# Fitting a nanobody to a DUF411 protein

A methionine set between a glutamate and a glycine stands out in one loop of the target, a DUF411 domain-containing protein from Methylocystis. Its side chain is long, flexible and oily, and other methionines lie close by in the sequence.

Target sequence: MSRLLSRREAALFLSAAGAALLPGAARAAESRKMVVHKSPTCGCCGGWAARMRAEGYVVEEINEADMKAVKARLGVPESMASCHTAELEGYVIEGHAPPQAVAKLLNERPKVTGVAAPGMPMGSPGMEMGEPEVYTLYLFDAAGAREFGMWLGDKPV

Starting nanobody (VHH) sequence: QLQLVESGGGLVQAGGSMRLSCAASRNIENDLMGWHRQAPGKQRELVAKIEDWLTGYADSVKGRFTISRDNTKNTVYLQMNSLKVEDTAVYYCAAYNSGGRTEYWGQGTQVTVSS

All structures and outcomes here are predictions, with no measured affinities behind them. Residues are numbered sequentially along each chain, not by an antibody scheme. A script chose the substitutions, all in the binder, and each variant was built on the running best and compared with it. The starting design had no reliable placement on the target.

## 1. L54T and Y96I

Pairing L54T in CDR2 with Y96I in CDR3 was predicted to be harmful. One made a leucine smaller and more polar, and the other removed an aromatic ring and its hydroxyl. Neither design could be placed with confidence, so contacts could not explain the result. The starting design remained the running best.

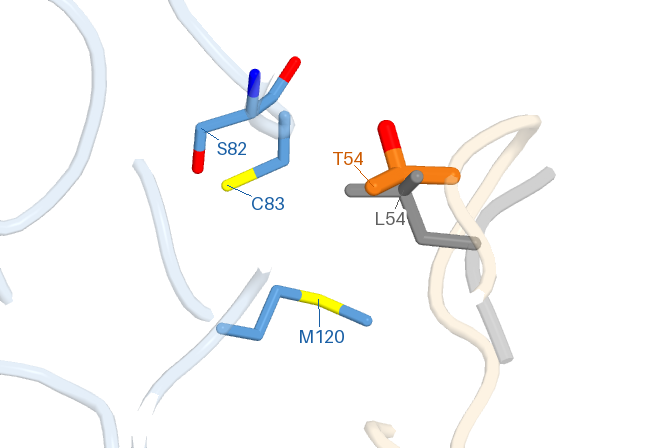
The binder's L54T, with the old side chain in gray, the new one in orange, and target residues S82, C83 and M120 in blue. Dashes in these pictures mark polar contacts in a single prediction; some don't hold up in repeat predictions, and the text doesn't count them.

## 2. W53G and T55F

W53G and T55F, both in CDR2, were together predicted to be harmful. The loop lost one aromatic side chain and gained another nearby. Its position on the target stayed uncertain, leaving no structural explanation, and both substitutions were dropped.

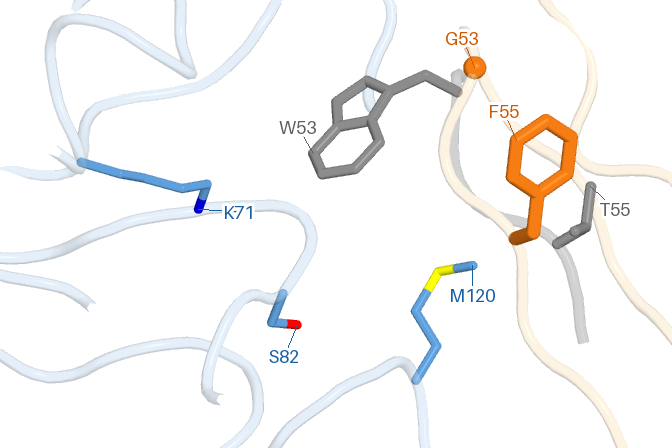
W53G and T55F, shown with target residues K71, S82 and M120.

## 3. E51Q

The single CDR2 substitution E51Q was predicted to be helpful. A well-defined pose emerged, in which the binder's Q51 hydrogen-bonded to the backbone of target T41 and lay against target C42 and M120.

Glutamine has nearly the shape of glutamate, but it is neutral and can donate a hydrogen bond. It was probably easier to bury among uncharged, sulfur-bearing side chains. This variant became the running best.

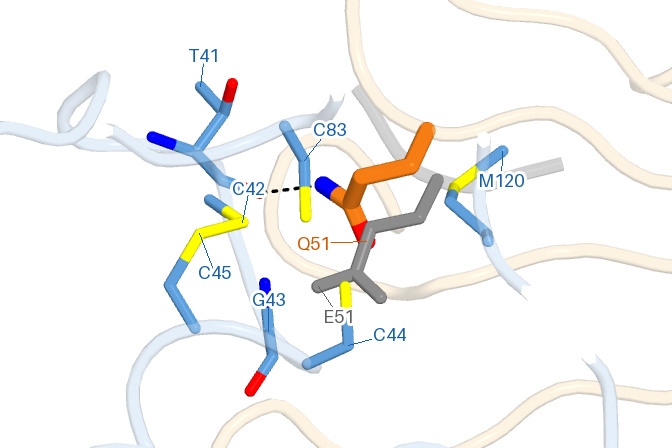
E51Q among target residues including T41, C42, C44 and M120.

## 4. N30S and G100D

N30S in CDR1 with G100D in CDR3 was predicted to be very helpful. Where the binder's N30 had rested on target T41, S30 made a backbone-to-backbone hydrogen bond with target G43. Binder position 100 had no consistent contact before or after. Elsewhere, the binder's Q51 gained a hydrogen bond to the backbone of target C44, and binder H36 and A94 met target M129, although binder K49 left target M127.

Since the new bond at position 30 used only backbone atoms, any benefit of serine was probably indirect, perhaps through how the loop settled. Neither substitution could be credited alone, and both were carried forward.

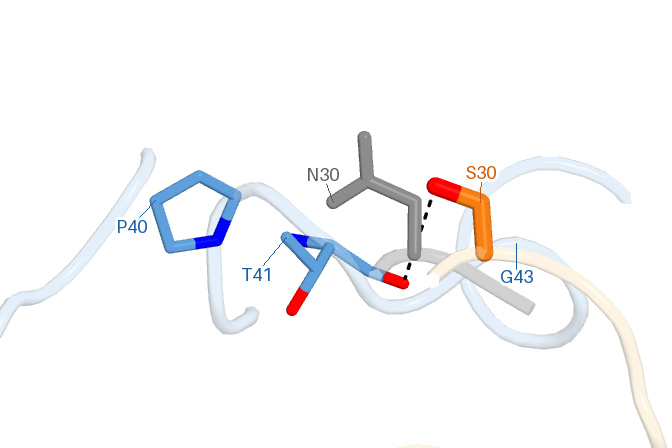
N30S beside target residues P40, T41 and G43.

## 5. E29I, L32I and Q51A

The combination of E29I and L32I in CDR1 with Q51A in CDR2 was predicted to be harmful. The binder's I29 touched target T41 as glutamate had, and binder I32 added target C44 to leucine's contacts with M127 and M129. Alanine at 51, however, reached only target M120, giving up C42, C44 and the hydrogen bond.

Binder D52 picked up target C42, but the bond to target G43 disappeared, and binder H36 and A94 left target M129. Shortening Q51 was a plausible cause, though not an isolated one. Variant 4 stayed the running best.

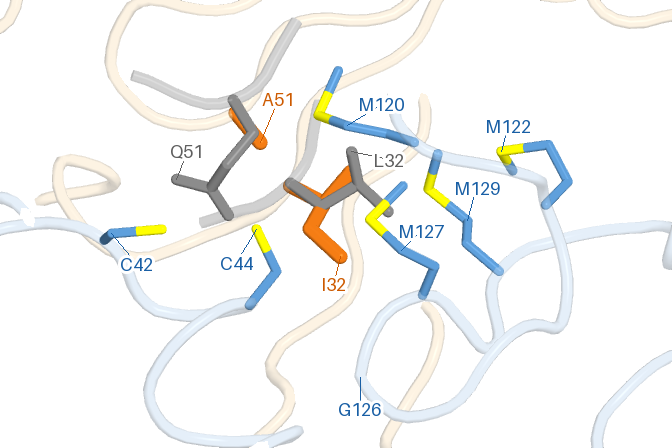
Q51A and L32I, with target residues including C42, C44, M120, M127 and M129.

## 6. L32I and Q51A

Without E29I, the pair L32I and Q51A was still predicted to be harmful. Both new residues made the same contacts as in variant 5. This time the bond to target G43 and binder A94's contact survived, although binder H36 again left target M129.

E29I was therefore not needed for the decline. The missing glutamine amide remained the likelier explanation, but the branched isoleucine could also have contributed. The pair was discarded.

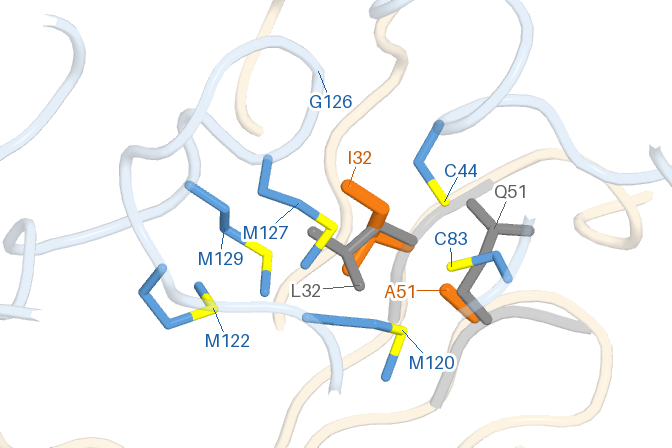
Q51A and L32I near target residues including C44, C83, M120 and M129.

## 7. E103F

In CDR3, E103F was predicted to be very harmful. The binder's glutamate had lain against target M129 and hydrogen-bonded to the backbone of G130, whereas phenylalanine kept only the packing. Binder A94 also lost target M129, and binder Y96 lost its hydrogen bond to target E128. New contacts with target T41 and C42 did not compensate.

A phenyl ring offers no polar partner to a backbone, which this edge of the target loop seemed to need. The running best kept E103.

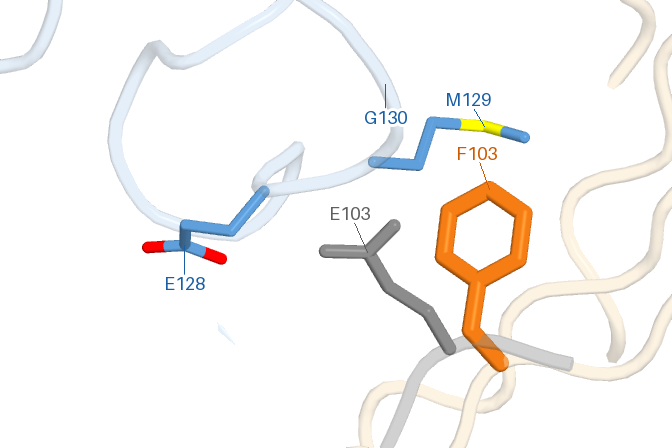
E103F next to target residues E128, M129 and G130.

## 8. Q51Y

Q51Y, alone in CDR2, was predicted to be strongly harmful. Tyrosine still touched target C42 and M120, but it exchanged C44 and its hydrogen bond for contact with C83. The nanobody shifted, bringing its W53 onto target K68 and A81. Binder L32 moved from target M127 and M129 to M122, and the bond to target G43 broke.

The ring was apparently too bulky for the space glutamine had filled, and it was not kept.

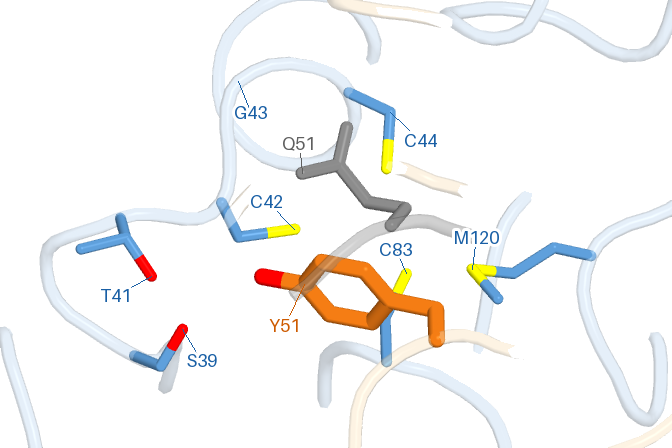
Q51Y among target residues including C42, C44, C83 and M120.

## 9. S30N, Q51L and R101N

One substitution in each CDR, S30N, Q51L and R101N, made a set predicted to be very harmful. The binder's L51 preserved glutamine's packing against target C42, C44 and M120 but could not make its hydrogen bond. Binder N30 returned to target T41 and lost the bond to G43. Binder N101 grazed target E128, where arginine had made no lasting contact.

This suggested that packing alone was insufficient at position 51, although the other changes clouded the comparison. None was carried forward.

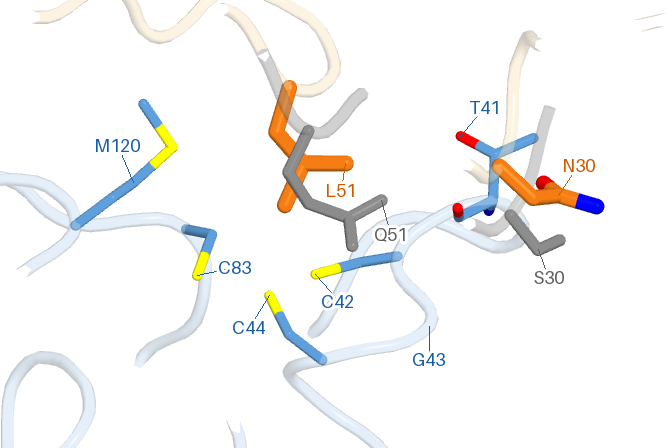
Q51L and S30N, with target residues including T41, C42, G43, C44 and M120.

## 10. L32W

The CDR1 substitution L32W was predicted to be highly harmful. Tryptophan kept leucine's contacts with target M127 and M129 and added M122. Around it, though, binder H36 lost target M129, binder K49 lost target M122, and binder Q51 switched its hydrogen bond from target C44 to T41.

The double ring probably crowded its neighbours out of position. A residue can gain contacts while the interface as a whole suffers. Variant 4 remained the running best.

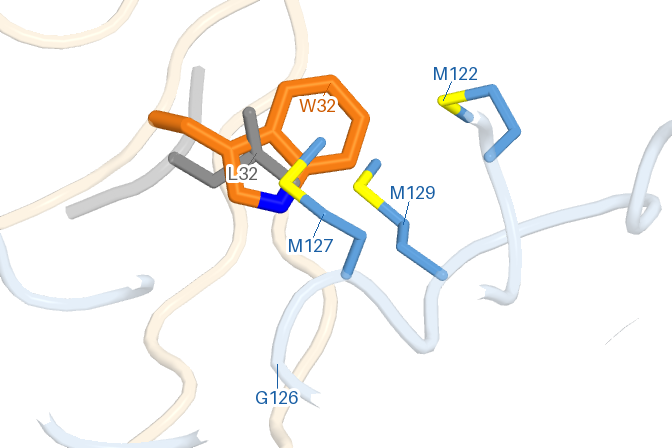
L32W facing target residues M122, G126, M127 and M129.

## 11. L32H and E103Y

Together, L32H in CDR1 and E103Y in CDR3 were predicted to be severely harmful. The binder's L32 had touched target M127 and M129, and its E103 had bonded to target G130, but the variant had no dependable pose to compare.

Histidine may have been too polar for the methionines, and tyrosine may have repeated the trouble seen with E103F. Contacts could confirm neither idea, and both substitutions were dropped.

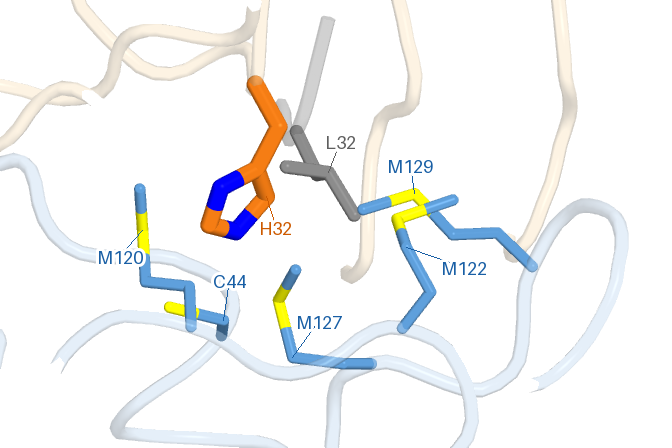
L32H, shown with target residues C44, M120, M122, M127 and M129.

## 12. S30N, Q51N and D52Y

Combining S30N in CDR1 with Q51N and D52Y in CDR2 was predicted to be very harmful. The binder's N30 only brushed the target and lost the bond to G43. Its N51, one carbon shorter than glutamine, still touched target C44 and M120 but lost C42 and the hydrogen bond. Binder Y52 replaced aspartate's hydrogen bonds to target S39 and T41 with packing there and on C42, plus a bond to the backbone of target C83.

Extra contact with target M122 and M127 apparently could not repay the disrupted polar network. The running best was unchanged.

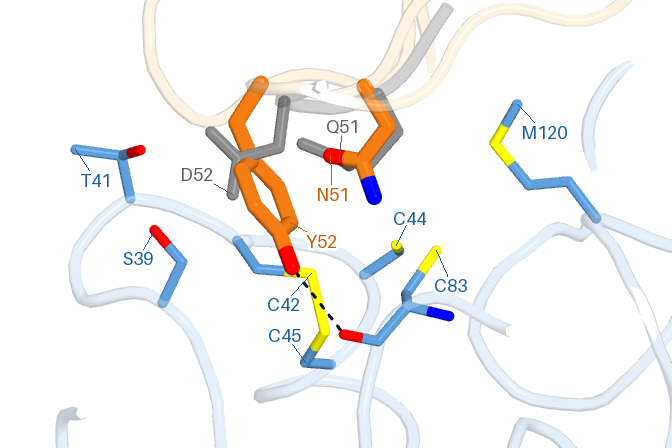
D52Y and Q51N near target residues including S39, T41, C42, C44 and C83.

## 13. E29D, D52S and G56N

E29D in CDR1, joined by D52S and G56N in CDR2, was predicted to be strongly harmful. The binder's shorter D29 scarcely reached target T41, its S52 kept the hydrogen bonds to target S39 and T41, and its N56 made a new, glancing contact with target G119.

The clearer losses lay elsewhere. Although binder L32 gained target M120, the bonds to target G43 and C44 vanished, as did binder H36's contact with target M129. These changes may have jointly unseated the loops, and none was retained.

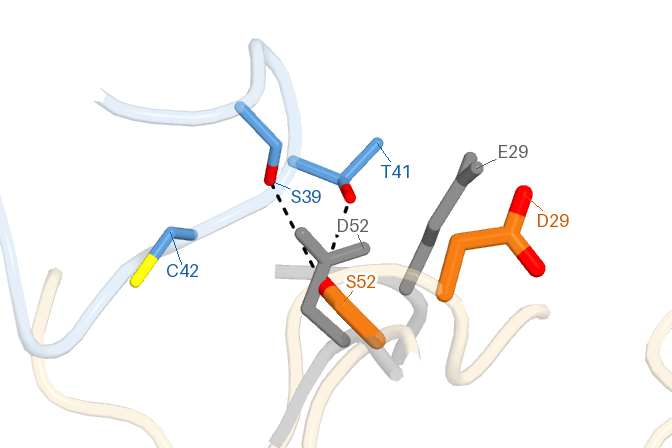
D52S and E29D beside target residues S39, T41 and C42.

## 14. G34W

On its own, G34W in CDR1 was predicted to be harmful. Glycine had hardly reached target M129, while tryptophan pressed against both M122 and M129. Binder L32 and S98 also gained contacts, with target M122 and G43 respectively.

Yet binder S30 lost its bond to target G43, binder H36 left target M129, and binder Q51 switched from bonding target C44 to T41. As with L32W, added bulk seemed to displace existing interactions, so glycine stayed.

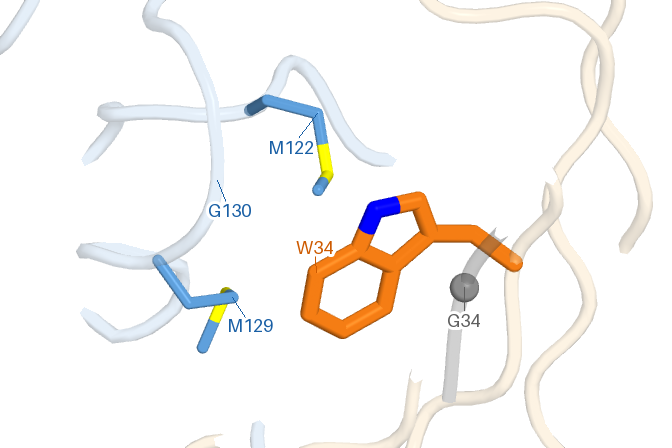
G34W alongside target residues M122, M129 and G130.

## 15. S30N, L32F and E103T

S30N and L32F in CDR1, with E103T in CDR3, were predicted to be helpful. The binder's F32 extended leucine's reach from target M127 and M129 to M120 and M122. Binder N30 touched target T41 while keeping the backbone bond to G43, showing that this bond did not require serine. Binder T103 gave up glutamate's contacts with target M129 and G130 but bonded to the backbone of E128. Binder Y96 gained target M127, while binder Q51 lost target M120.

Aromatic rings pack well against methionine, and phenylalanine plausibly filled this patch without tryptophan's crowding. No substitution was tested alone, so the credit belonged to the set, which became the running best.

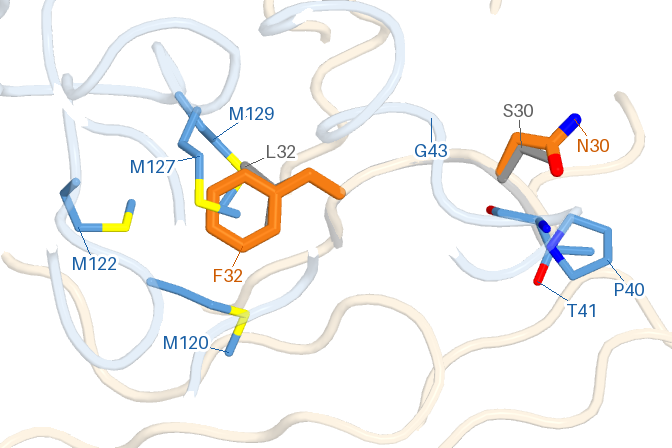
L32F and S30N, with target residues including T41, G43, M120, M122, M127 and M129.

## 16. Q51N, L54I and Y96W

Introducing Q51N and L54I in CDR2 with Y96W in CDR3 was predicted to be very harmful. Previously, binder Q51 had bonded to target C44, and binder L54 had rested on target S82, C83 and M120. Binder Y96 had lain along target G126 to M129 and hydrogen-bonded to E128.

Afterwards, no trustworthy pose remained. Each substitution looked conservative but altered reach or shape, and their effects could not be separated. All were rejected.

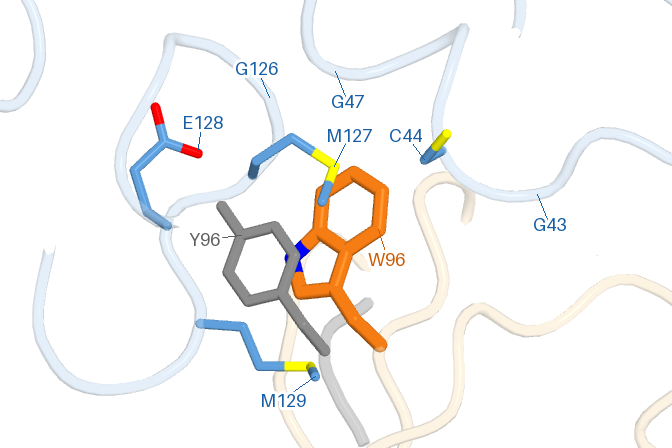
Y96W near target residues including G43, G126, M127, E128 and M129.

## What this target wants from a binder

Variant 15 was the overall best, predicted to be a large improvement on the start. It carried L32F, E51Q, G100D and E103T, with position 30 back at asparagine.

Final sequence: QLQLVESGGGLVQAGGSMRLSCAASRNIENDFMGWHRQAPGKQRELVAKIQDWLTGYADSVKGRFTISRDNTKNTVYLQMNSLKVEDTAVYYCAAYNSGDRTTYWGQGTQVTVSS

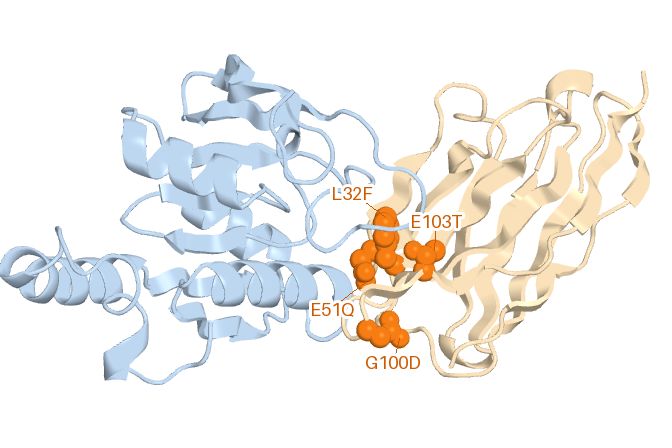
The final complex, with the target in pale blue, the binder in pale orange, and side chains that differ from the start as orange spheres.

The predictions favored a snug, largely hydrophobic cover for the target's methionines. Binder F32 sat at its centre, with binder Y96, H36 and A94 on target M129, binder L46 on target M122, and binder L54 on target M120. Binder K49 added a bond to the backbone of target M120 and a salt bridge to target E133. Several of these positions were never varied, so their roles rest on the modelled structure alone.

They also favored well-placed polar partners. The clearest was a neutral glutamine at binder position 51, long enough to bond to the backbone of target C44. Around it, binder D52 bonded to target S39 and T41, and binder S98 and the backbone of N30 held target G43. At binder position 103, both glutamate and threonine supplied a bond to the target's backbone.

The predictions disfavored glutamate or tyrosine at binder position 51, tryptophan at 32 or 34, and phenylalanine at 103. Shorter or nonpolar residues at 51 also fared poorly, though only tested in combinations. Overall, they favored added packing only when the hydrogen bonds to the target's backbone around G43 and C44 survived.